# Antibody replacements against a small ubiquitin-related modifier

Target, the small ubiquitin-related modifier of Coccomyxa: MADEEATQAPQQDVKPEIKQDVQHLTLTVVHQDGSRVPFRVKRTTLFDKLFKAYCQKKSLDQNTLVFMGSDGQRLNAHQTPAEFDMEDGDTIEVQTHAIGGRC

Starting antibody Fv, numbered sequentially along each chain: VH: EVQLVESGGGLVQPGGSLRLSCAASGYTLSDYSVHWVRQAPGKGLEWVGMINPRKGRTRFNPNFKDRFTISADTSKNTAYLQMNSLRAEDTAVYYCATRDGSHPFLAYWGQGTLVTVSS VL: DIQMTQSPSSLSASVGDRVTITCKSSQSLKDDNGIRNFLAWYQQKPGKAPKLLIYWATNLESGVPSRFSGSGSGTDFTLTISSLQPEDFATYYCQQKLSSPITFGQGTKVEIK

A model of the two together, with the target as the first chain:
Amino acid sequence: MADEEATQAPQQDVKPEIKQDVQHLTLTVVHQDGSRVPFRVKRTTLFDKLFKAYCQKKSLDQNTLVFMGSDGQRLNAHQTPAEFDMEDGDTIEVQTHAIGGRC
Amino acid sequence: EVQLVESGGGLVQPGGSLRLSCAASGYTLSDYSVHWVRQAPGKGLEWVGMINPRKGRTRFNPNFKDRFTISADTSKNTAYLQMNSLRAEDTAVYYCATRDGSHPFLAYWGQGTLVTVSS
Amino acid sequence: DIQMTQSPSSLSASVGDRVTITCKSSQSLKDDNGIRNFLAWYQQKPGKAPKLLIYWATNLESGVPSRFSGSGSGTDFTLTISSLQPEDFATYYCQQKLSSPITFGQGTKVEIK
Repeated sequence: MADEEATQAPQQDVKPEIKQDVQHLTLTVVHQDGSRVPFRVKRTTLFDKLFKAYCQKKSLDQNTLVFMGSDGQRLNAHQTPAEFDMEDGDTIEVQTHAIGGRC
Repeated sequence: EVQLVESGGGLVQPGGSLRLSCAASGYTLSDYSVHWVRQAPGKGLEWVGMINPRKGRTRFNPNFKDRFTISADTSKNTAYLQMNSLRAEDTAVYYCATRDGSHPFLAYWGQGTLVTVSS
Repeated sequence: DIQMTQSPSSLSASVGDRVTITCKSSQSLKDDNGIRNFLAWYQQKPGKAPKLLIYWATNLESGVPSRFSGSGSGTDFTLTISSLQPEDFATYYCQQKLSSPITFGQGTKVEIK
């Protein structure tokens, strides 16, 4: 079974992902307007890279946005998916906040 | 002060089932993942699995192959480990543990509950 | 799976000795910036739950004596007790938390002569 969960089609909630996804996951950034933008990243990718890619795609200023994990915690640029136990298919919510960095 | 208290351990026959509880106090369970870690007598630590109580998402050590499930009841501030089809090698002290808000590592541990699987 | 290998499996030392325990991971535990490592150290005394000592490989957990320190990066990590005390008799575990399944080293038992 070399590297081999490949012979199973098991469910996310009770088993690891398919072998080709071991270090990579898809995270979807969801805006309050309902738009959804998927990103494929490594568990060790700094969120800074994802935030910059999102802002470039949407033509937004990163300083006006707050990114929130599914557990309700604010995600910071120096952090990674691994430290929030993120899985393939997880979402990141993005919100606009008051100019001047309310938080 | 954050506290975790496991309960529900005891003696059970092979093939049996047991449900462990992890009662949390001093923080809201849904704020952080809850992990189950076990230790067989004289052996090292083995991660069993975790739950993110806000979403109810779980991850498991594949060694447990659908025999165990993890759930949470946020209204009771309690996580659960349901163990089925128990085997002698499941004999261990079972701990629940959680992180604090500053880093993802397991800063808070219960004192453990002993599960003995024996004829 | 990321395997964690500790050495030695046990050691005996006298009060006041400097003790080092090593931990190797089968894969790098660094984030992509190379700054943080997903590695922790725990102390466990007989009959007690593990106690977190070191997080992010080098950071001392609150309330842990300063004689404990962590070092290393990537795949090679060391826990150091600069001057062993009688209360340091315990088993020590390293742990990776980069990817599931979360894994621990097999432990290093420290005995005081």

All structures here are computer models, and the binding effects are predicted from them rather than measured.

## VH Asn52Lys

VH Asn52 only grazes target Ser70 and Asp71. What does lysine do here?

Result: It is predicted to improve binding, and this mutant becomes the current lead. Lysine lies against target Asp71 and Asp85, hydrogen-bonds to the Asp85 backbone and forms a salt bridge with Asp90. A long, positive side chain probably suits this acidic patch.

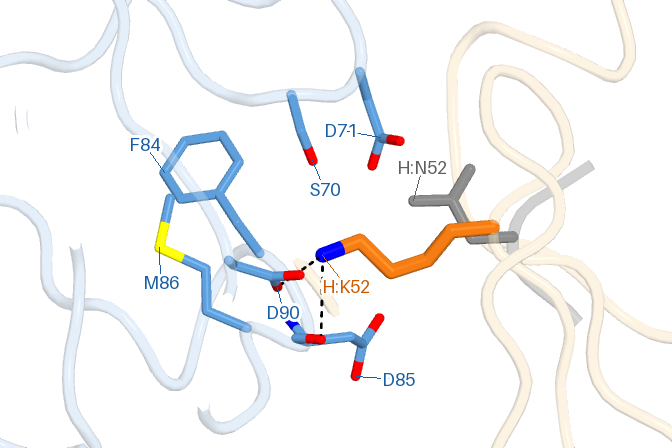
VH Asn52Lys near target Asp71, Asp85 and Asp90, with the old side chain gray, the new one orange and target residues blue. Here and below, any dashes link polar atoms that lie close in one sampled model; the text follows the consensus of the predictions, so the two can differ.

## VL Ser99Asp

VL Ser99 makes faint contact with target Arg43. How does aspartate compare?

Result: The replacement is predicted to be neutral and is not kept. Aspartate forms a salt bridge with Arg43, but the cost of shedding water may offset the attraction.

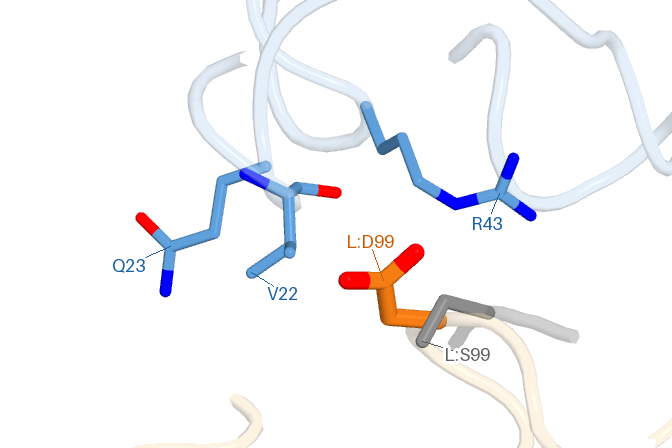
VL Ser99Asp beside target Arg43.

## VH Lys55Ile/VL Asp31Thr

VH Lys55 rests on target Ser70, while VL Asp31 brushes target Thr44, Leu46 and Thr80. What follows from removing both charges?

Result: The pair is expected to help and joins the current lead. Both positions keep their contacts. VL Asp32 gains a hydrogen bond to target Thr45, while VH Lys52 loses its bonds to target Asp85 and Asp90. These shifts do not clearly explain the gain, and neither replacement can be credited alone.

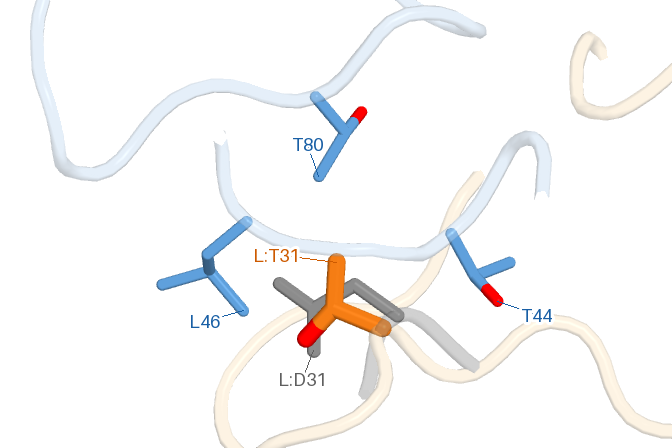
VL Asp31Thr with target Thr44, Leu46 and Thr80.

## VL Asp32Tyr

VL Asp32 forms a salt bridge with target Lys42 and hydrogen-bonds to Thr44 and Thr45, lying against both. What is the effect of tyrosine?

Result: It is predicted to impair binding severely and is dropped. Only the hydrogen bond between its backbone and that of Thr44 survives. A bulky, neutral ring apparently cannot stand in for the compact carboxylate.

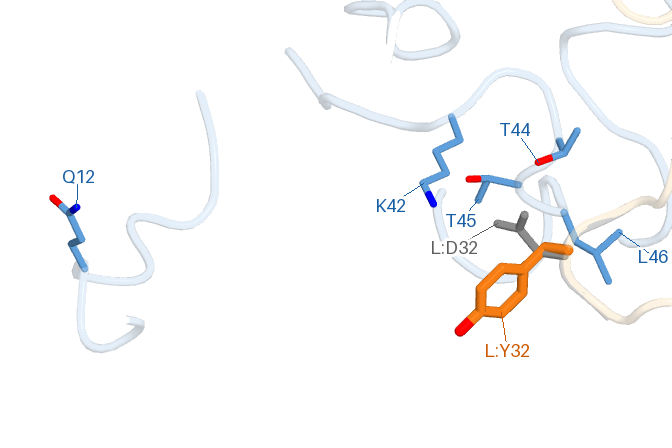
VL Asp32Tyr with target Lys42, Thr44 and Thr45.

## VH Gly101Pro/VL Asn33Asp

VH Gly101, in CDR-H3, has no lasting target contact, and VL Asn33 leans on target Leu46. How do proline and aspartate fare?

Result: Together they are predicted to be helpful, giving a new current lead. Contacts at both positions are unchanged and offer no explanation. Proline might stiffen the loop, but its effect cannot be separated from the aspartate's.

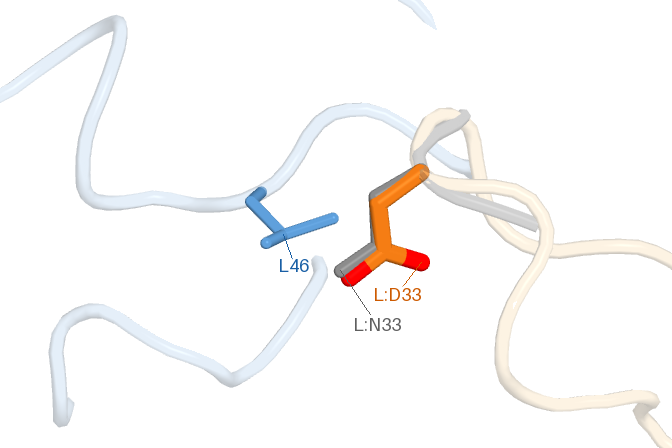
VL Asn33Asp beside target Leu46.

## VH Arg57Trp/VH Pro104Leu

VH Arg57 forms a salt bridge with target Asp90, hydrogen-bonds to the Asp85 backbone and lies against Glu87. VH Pro104 sits on target Glu83. What happens with these hydrophobic replacements?

Result: The mutant is expected to hurt binding and is set aside. Tryptophan rests on target Gly89 and Asp90 without either polar bond, while leucine touches Glu83 and Phe84. The added packing may not repay the lost charge pairing.

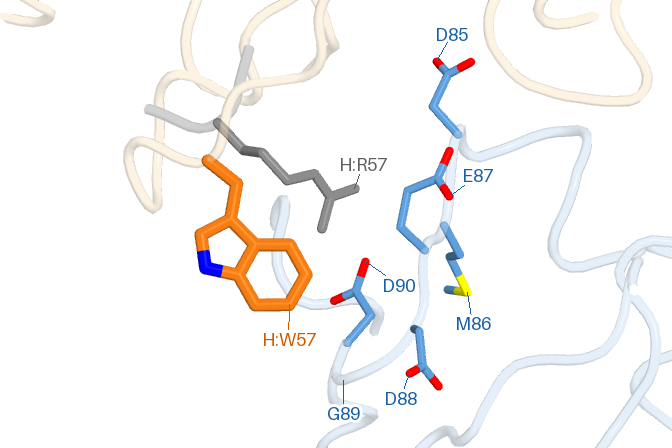
VH Arg57Trp with target Asp85, Glu87, Gly89 and Asp90.

## VH Ile55Thr/VL Asp32Tyr

VH Ile55 contacts target Ser70, and VL Asp32 engages target Lys42, Thr44 and Thr45. How does tyrosine perform with threonine alongside?

Result: This combination is predicted to be harmful, so the current lead stands. Threonine still contacts Ser70, but tyrosine again keeps only the backbone bond to Thr44. Given its earlier showing alone, tyrosine is the likelier cause.

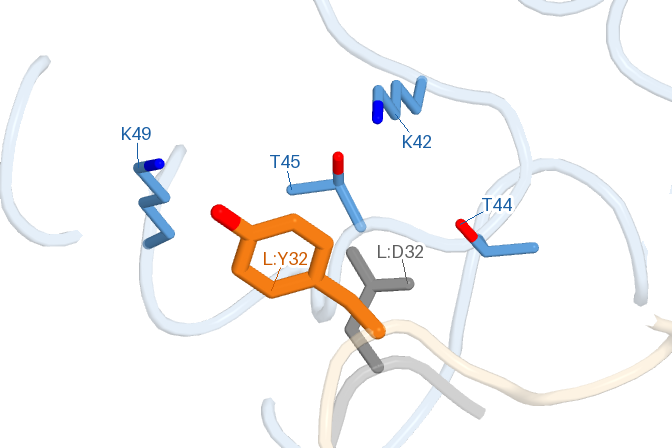
VL Asp32Tyr with target Lys42, Thr44, Thr45 and Lys49.

## VL Leu98Phe

VL Leu98 lies against target Thr44, and its backbone hydrogen-bonds to Arg43. What does an aromatic ring change?

Result: Phenylalanine is expected to hurt badly and is rejected. It keeps both contacts and reaches target Gln23, while VH Arg59 loses its packing against target Glu87. The contacts hardly explain so large a penalty, though the ring may be too bulky.

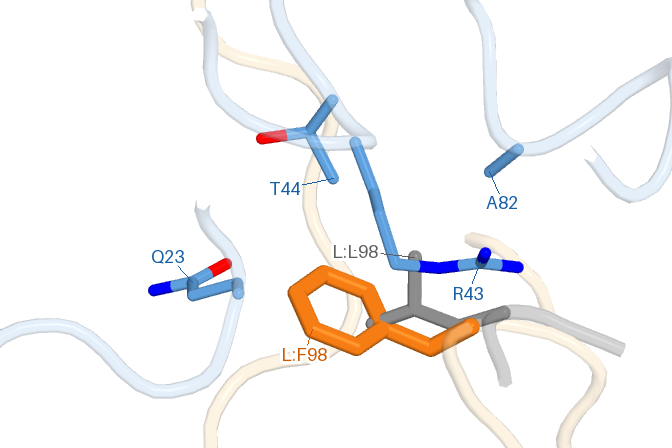
VL Leu98Phe with target Gln23, Arg43 and Thr44.

## VH Arg54Gln/VH Arg57Tyr

VH Arg54 rests on target Asp71 and hydrogen-bonds to its backbone, while VH Arg57 engages target Asp85, Glu87 and Asp90. How do neutral polar residues compare?

Result: They are predicted to impair binding and are not adopted. Glutamine touches Asp71 without the hydrogen bond, and tyrosine merely skims Asp90. Removing positive charge opposite acidic loops is a plausible cause, though each replacement's share is unknown.

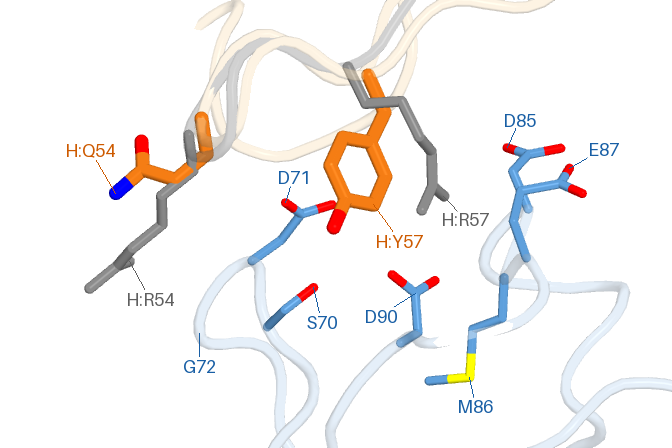
VH Arg54Gln and VH Arg57Tyr with target Asp71, Asp85, Glu87 and Asp90.

## VH Met50Lys/VL Arg36Ile

VH Met50 lies against target Asp85. VL Arg36 forms a salt bridge with target Glu83 and hydrogen-bonds to the His78 backbone. What comes of adding one charge and removing another?

Result: The exchange is predicted to be harmful and is discarded. Lysine gains salt bridges with target Asp85 and Glu87, but isoleucine makes no lasting contact. Losing the arginine may outweigh the new bridges, or lysine may itself be costly to bury.

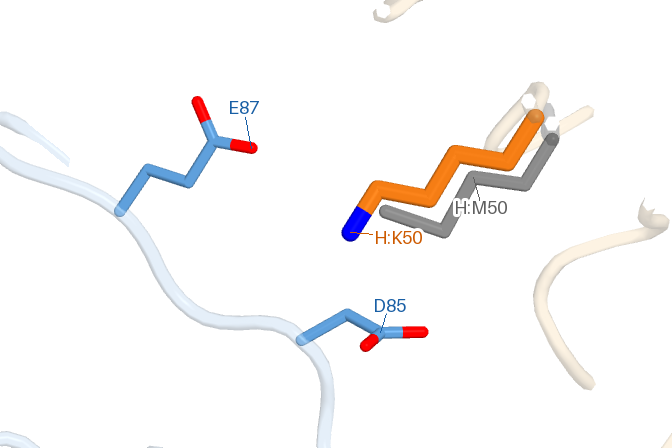
VH Met50Lys with target Asp85 and Glu87.

## VL Lys97Ile

VL Lys97 forms a salt bridge with target Asp85. What does isoleucine do in its place?

Result: It is expected to hurt, and lysine stays. Isoleucine has no stable target contact, VH Ser33 loses its hydrogen bond to Asp85, and VH Arg59 ends up near the like-charged target Arg43. Asp85 appears to need its polar partners.

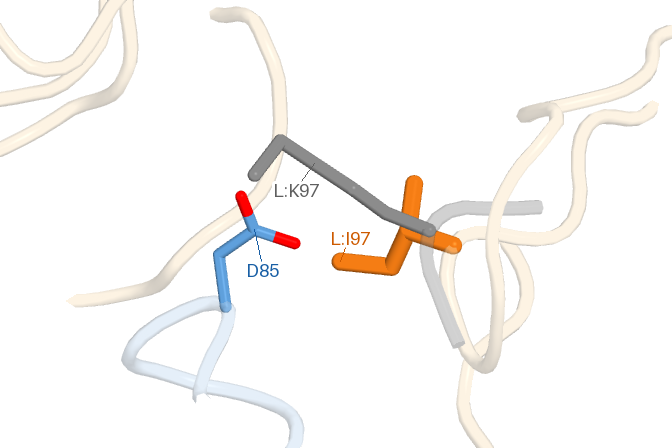
VL Lys97Ile beside target Asp85.

## VH His35Tyr/VH Arg54Tyr

VH His35 scarcely reaches target Asp85, while VH Arg54 contacts target Asp71 and bonds to its backbone. How do two tyrosines fare?

Result: They are predicted to be harmless but bring no gain, so the current lead remains. VH Tyr35 hydrogen-bonds to Asp85, while VH Tyr54 keeps the packing on Asp71 and loses the bond. The two effects may cancel.

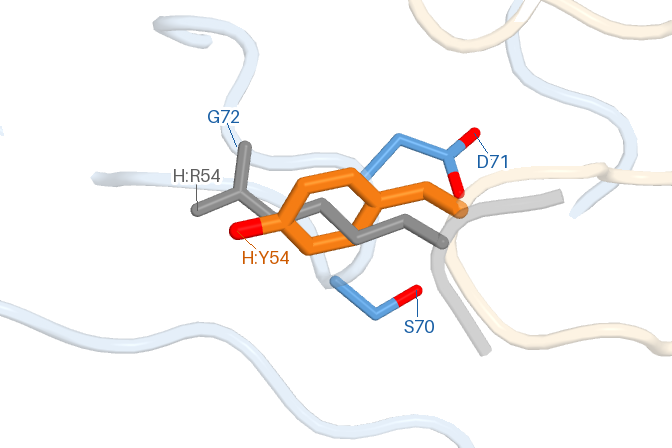
VH Arg54Tyr with target Ser70, Asp71 and Gly72.

## VH Arg99Thr/VL Arg36Pro

VH Arg99 hydrogen-bonds to the backbone of target Glu83. VL Arg36 pairs with that residue's side chain and bonds to the target His78 backbone. What follows when both are replaced?

Result: The mutant is predicted to be very harmful and is dropped. The model finds no reliable binding arrangement, so new contacts cannot be described. Losing both partners of Glu83 may be responsible, and proline could also distort CDR-L1.

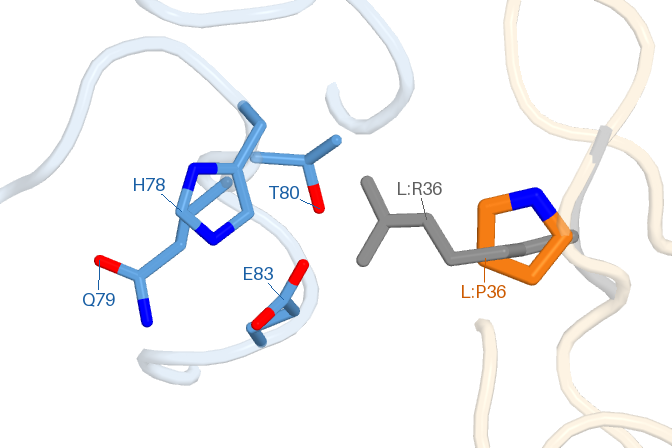
VL Arg36Pro with target His78 and Glu83.

## VH Tyr32Arg/VL Asp33Met

VH Tyr32 lies against target Gln73 and hydrogen-bonds to it, while VL Asp33 touches target Leu46. What do longer, flexible side chains do?

Result: They are expected to hurt greatly and are not kept. Neither holds a target contact. VH Lys52 also loses a salt bridge with target Asp71, and VL Arg36 its bond to target His78, suggesting a wider disturbance.

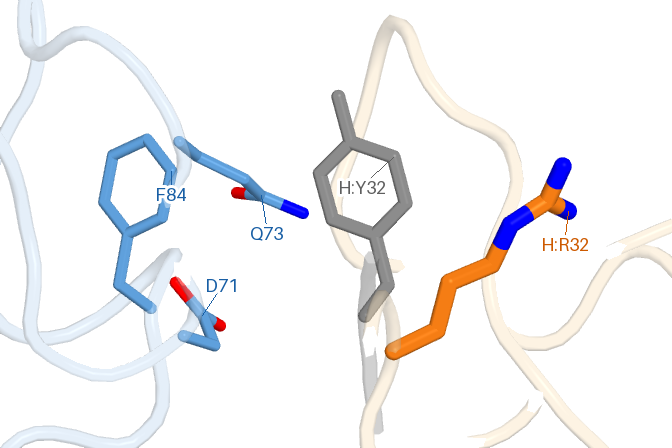
VH Tyr32Arg with target Asp71, Gln73 and Phe84.

## VH Arg99Lys/VL Asp32Thr

VH Arg99 bonds to the target Glu83 backbone, and VL Asp32 engages target Lys42, Thr44 and Thr45. How do replacements of similar size compare?

Result: The pair is predicted to impair binding sharply and is rejected. Lysine only brushes Glu83. Threonine still touches both target threonines and bonds to the Thr44 backbone, but loses the Lys42 salt bridge and the Thr45 hydrogen bond. Either replacement could be responsible.

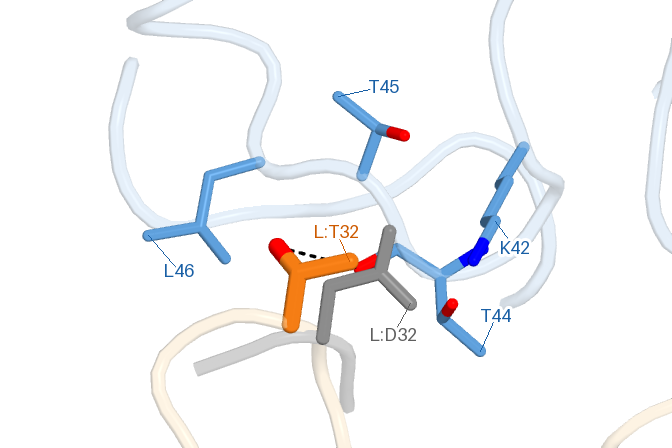
VL Asp32Thr with target Lys42, Thr44 and Thr45.

## The final design

The best design carries VH Asn52Lys/Lys55Ile/Gly101Pro and VL Asp31Thr/Asn33Asp. It is predicted to bind far better than the start, with a confidently modelled interface.

Final sequence: VH: EVQLVESGGGLVQPGGSLRLSCAASGYTLSDYSVHWVRQAPGKGLEWVGMIKPRIGRTRFNPNFKDRFTISADTSKNTAYLQMNSLRAEDTAVYYCATRDPSHPFLAYWGQGTLVTVSS VL: DIQMTQSPSSLSASVGDRVTITCKSSQSLKTDDGIRNFLAWYQQKPGKAPKLLIYWATNLESGVPSRFSGSGSGTDFTLTISSLQPEDFATYYCQQKLSSPITFGQGTKVEIK

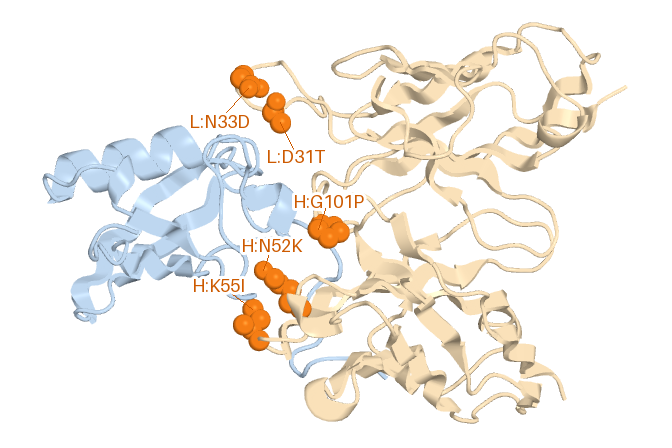
The final complex, with the target pale blue, the binder pale orange and side chains that differ from the start as orange spheres.

## What this target wants

The predictions favor positive side chains facing the target's acidic surface: VH Lys52 at Asp71, VH Arg57 at Asp90, VL Lys97 at Asp85, and VL Arg36 and VH Arg99 at Glu83. The arginines were only replaced in double mutants, so their individual importance is less certain.

Opposite target Lys42, Thr44 and Thr45, the predictions favor a small acidic residue, VL Asp32. They also favor leucine at VL 98 against target Thr44 and, more tentatively, tyrosine at VH 32 against target Gln73.

The changes to avoid are aromatic rings at VL 32 and VL 98, and trading the charged anchors for neutral side chains. An extra salt bridge alone does not guarantee better predicted binding.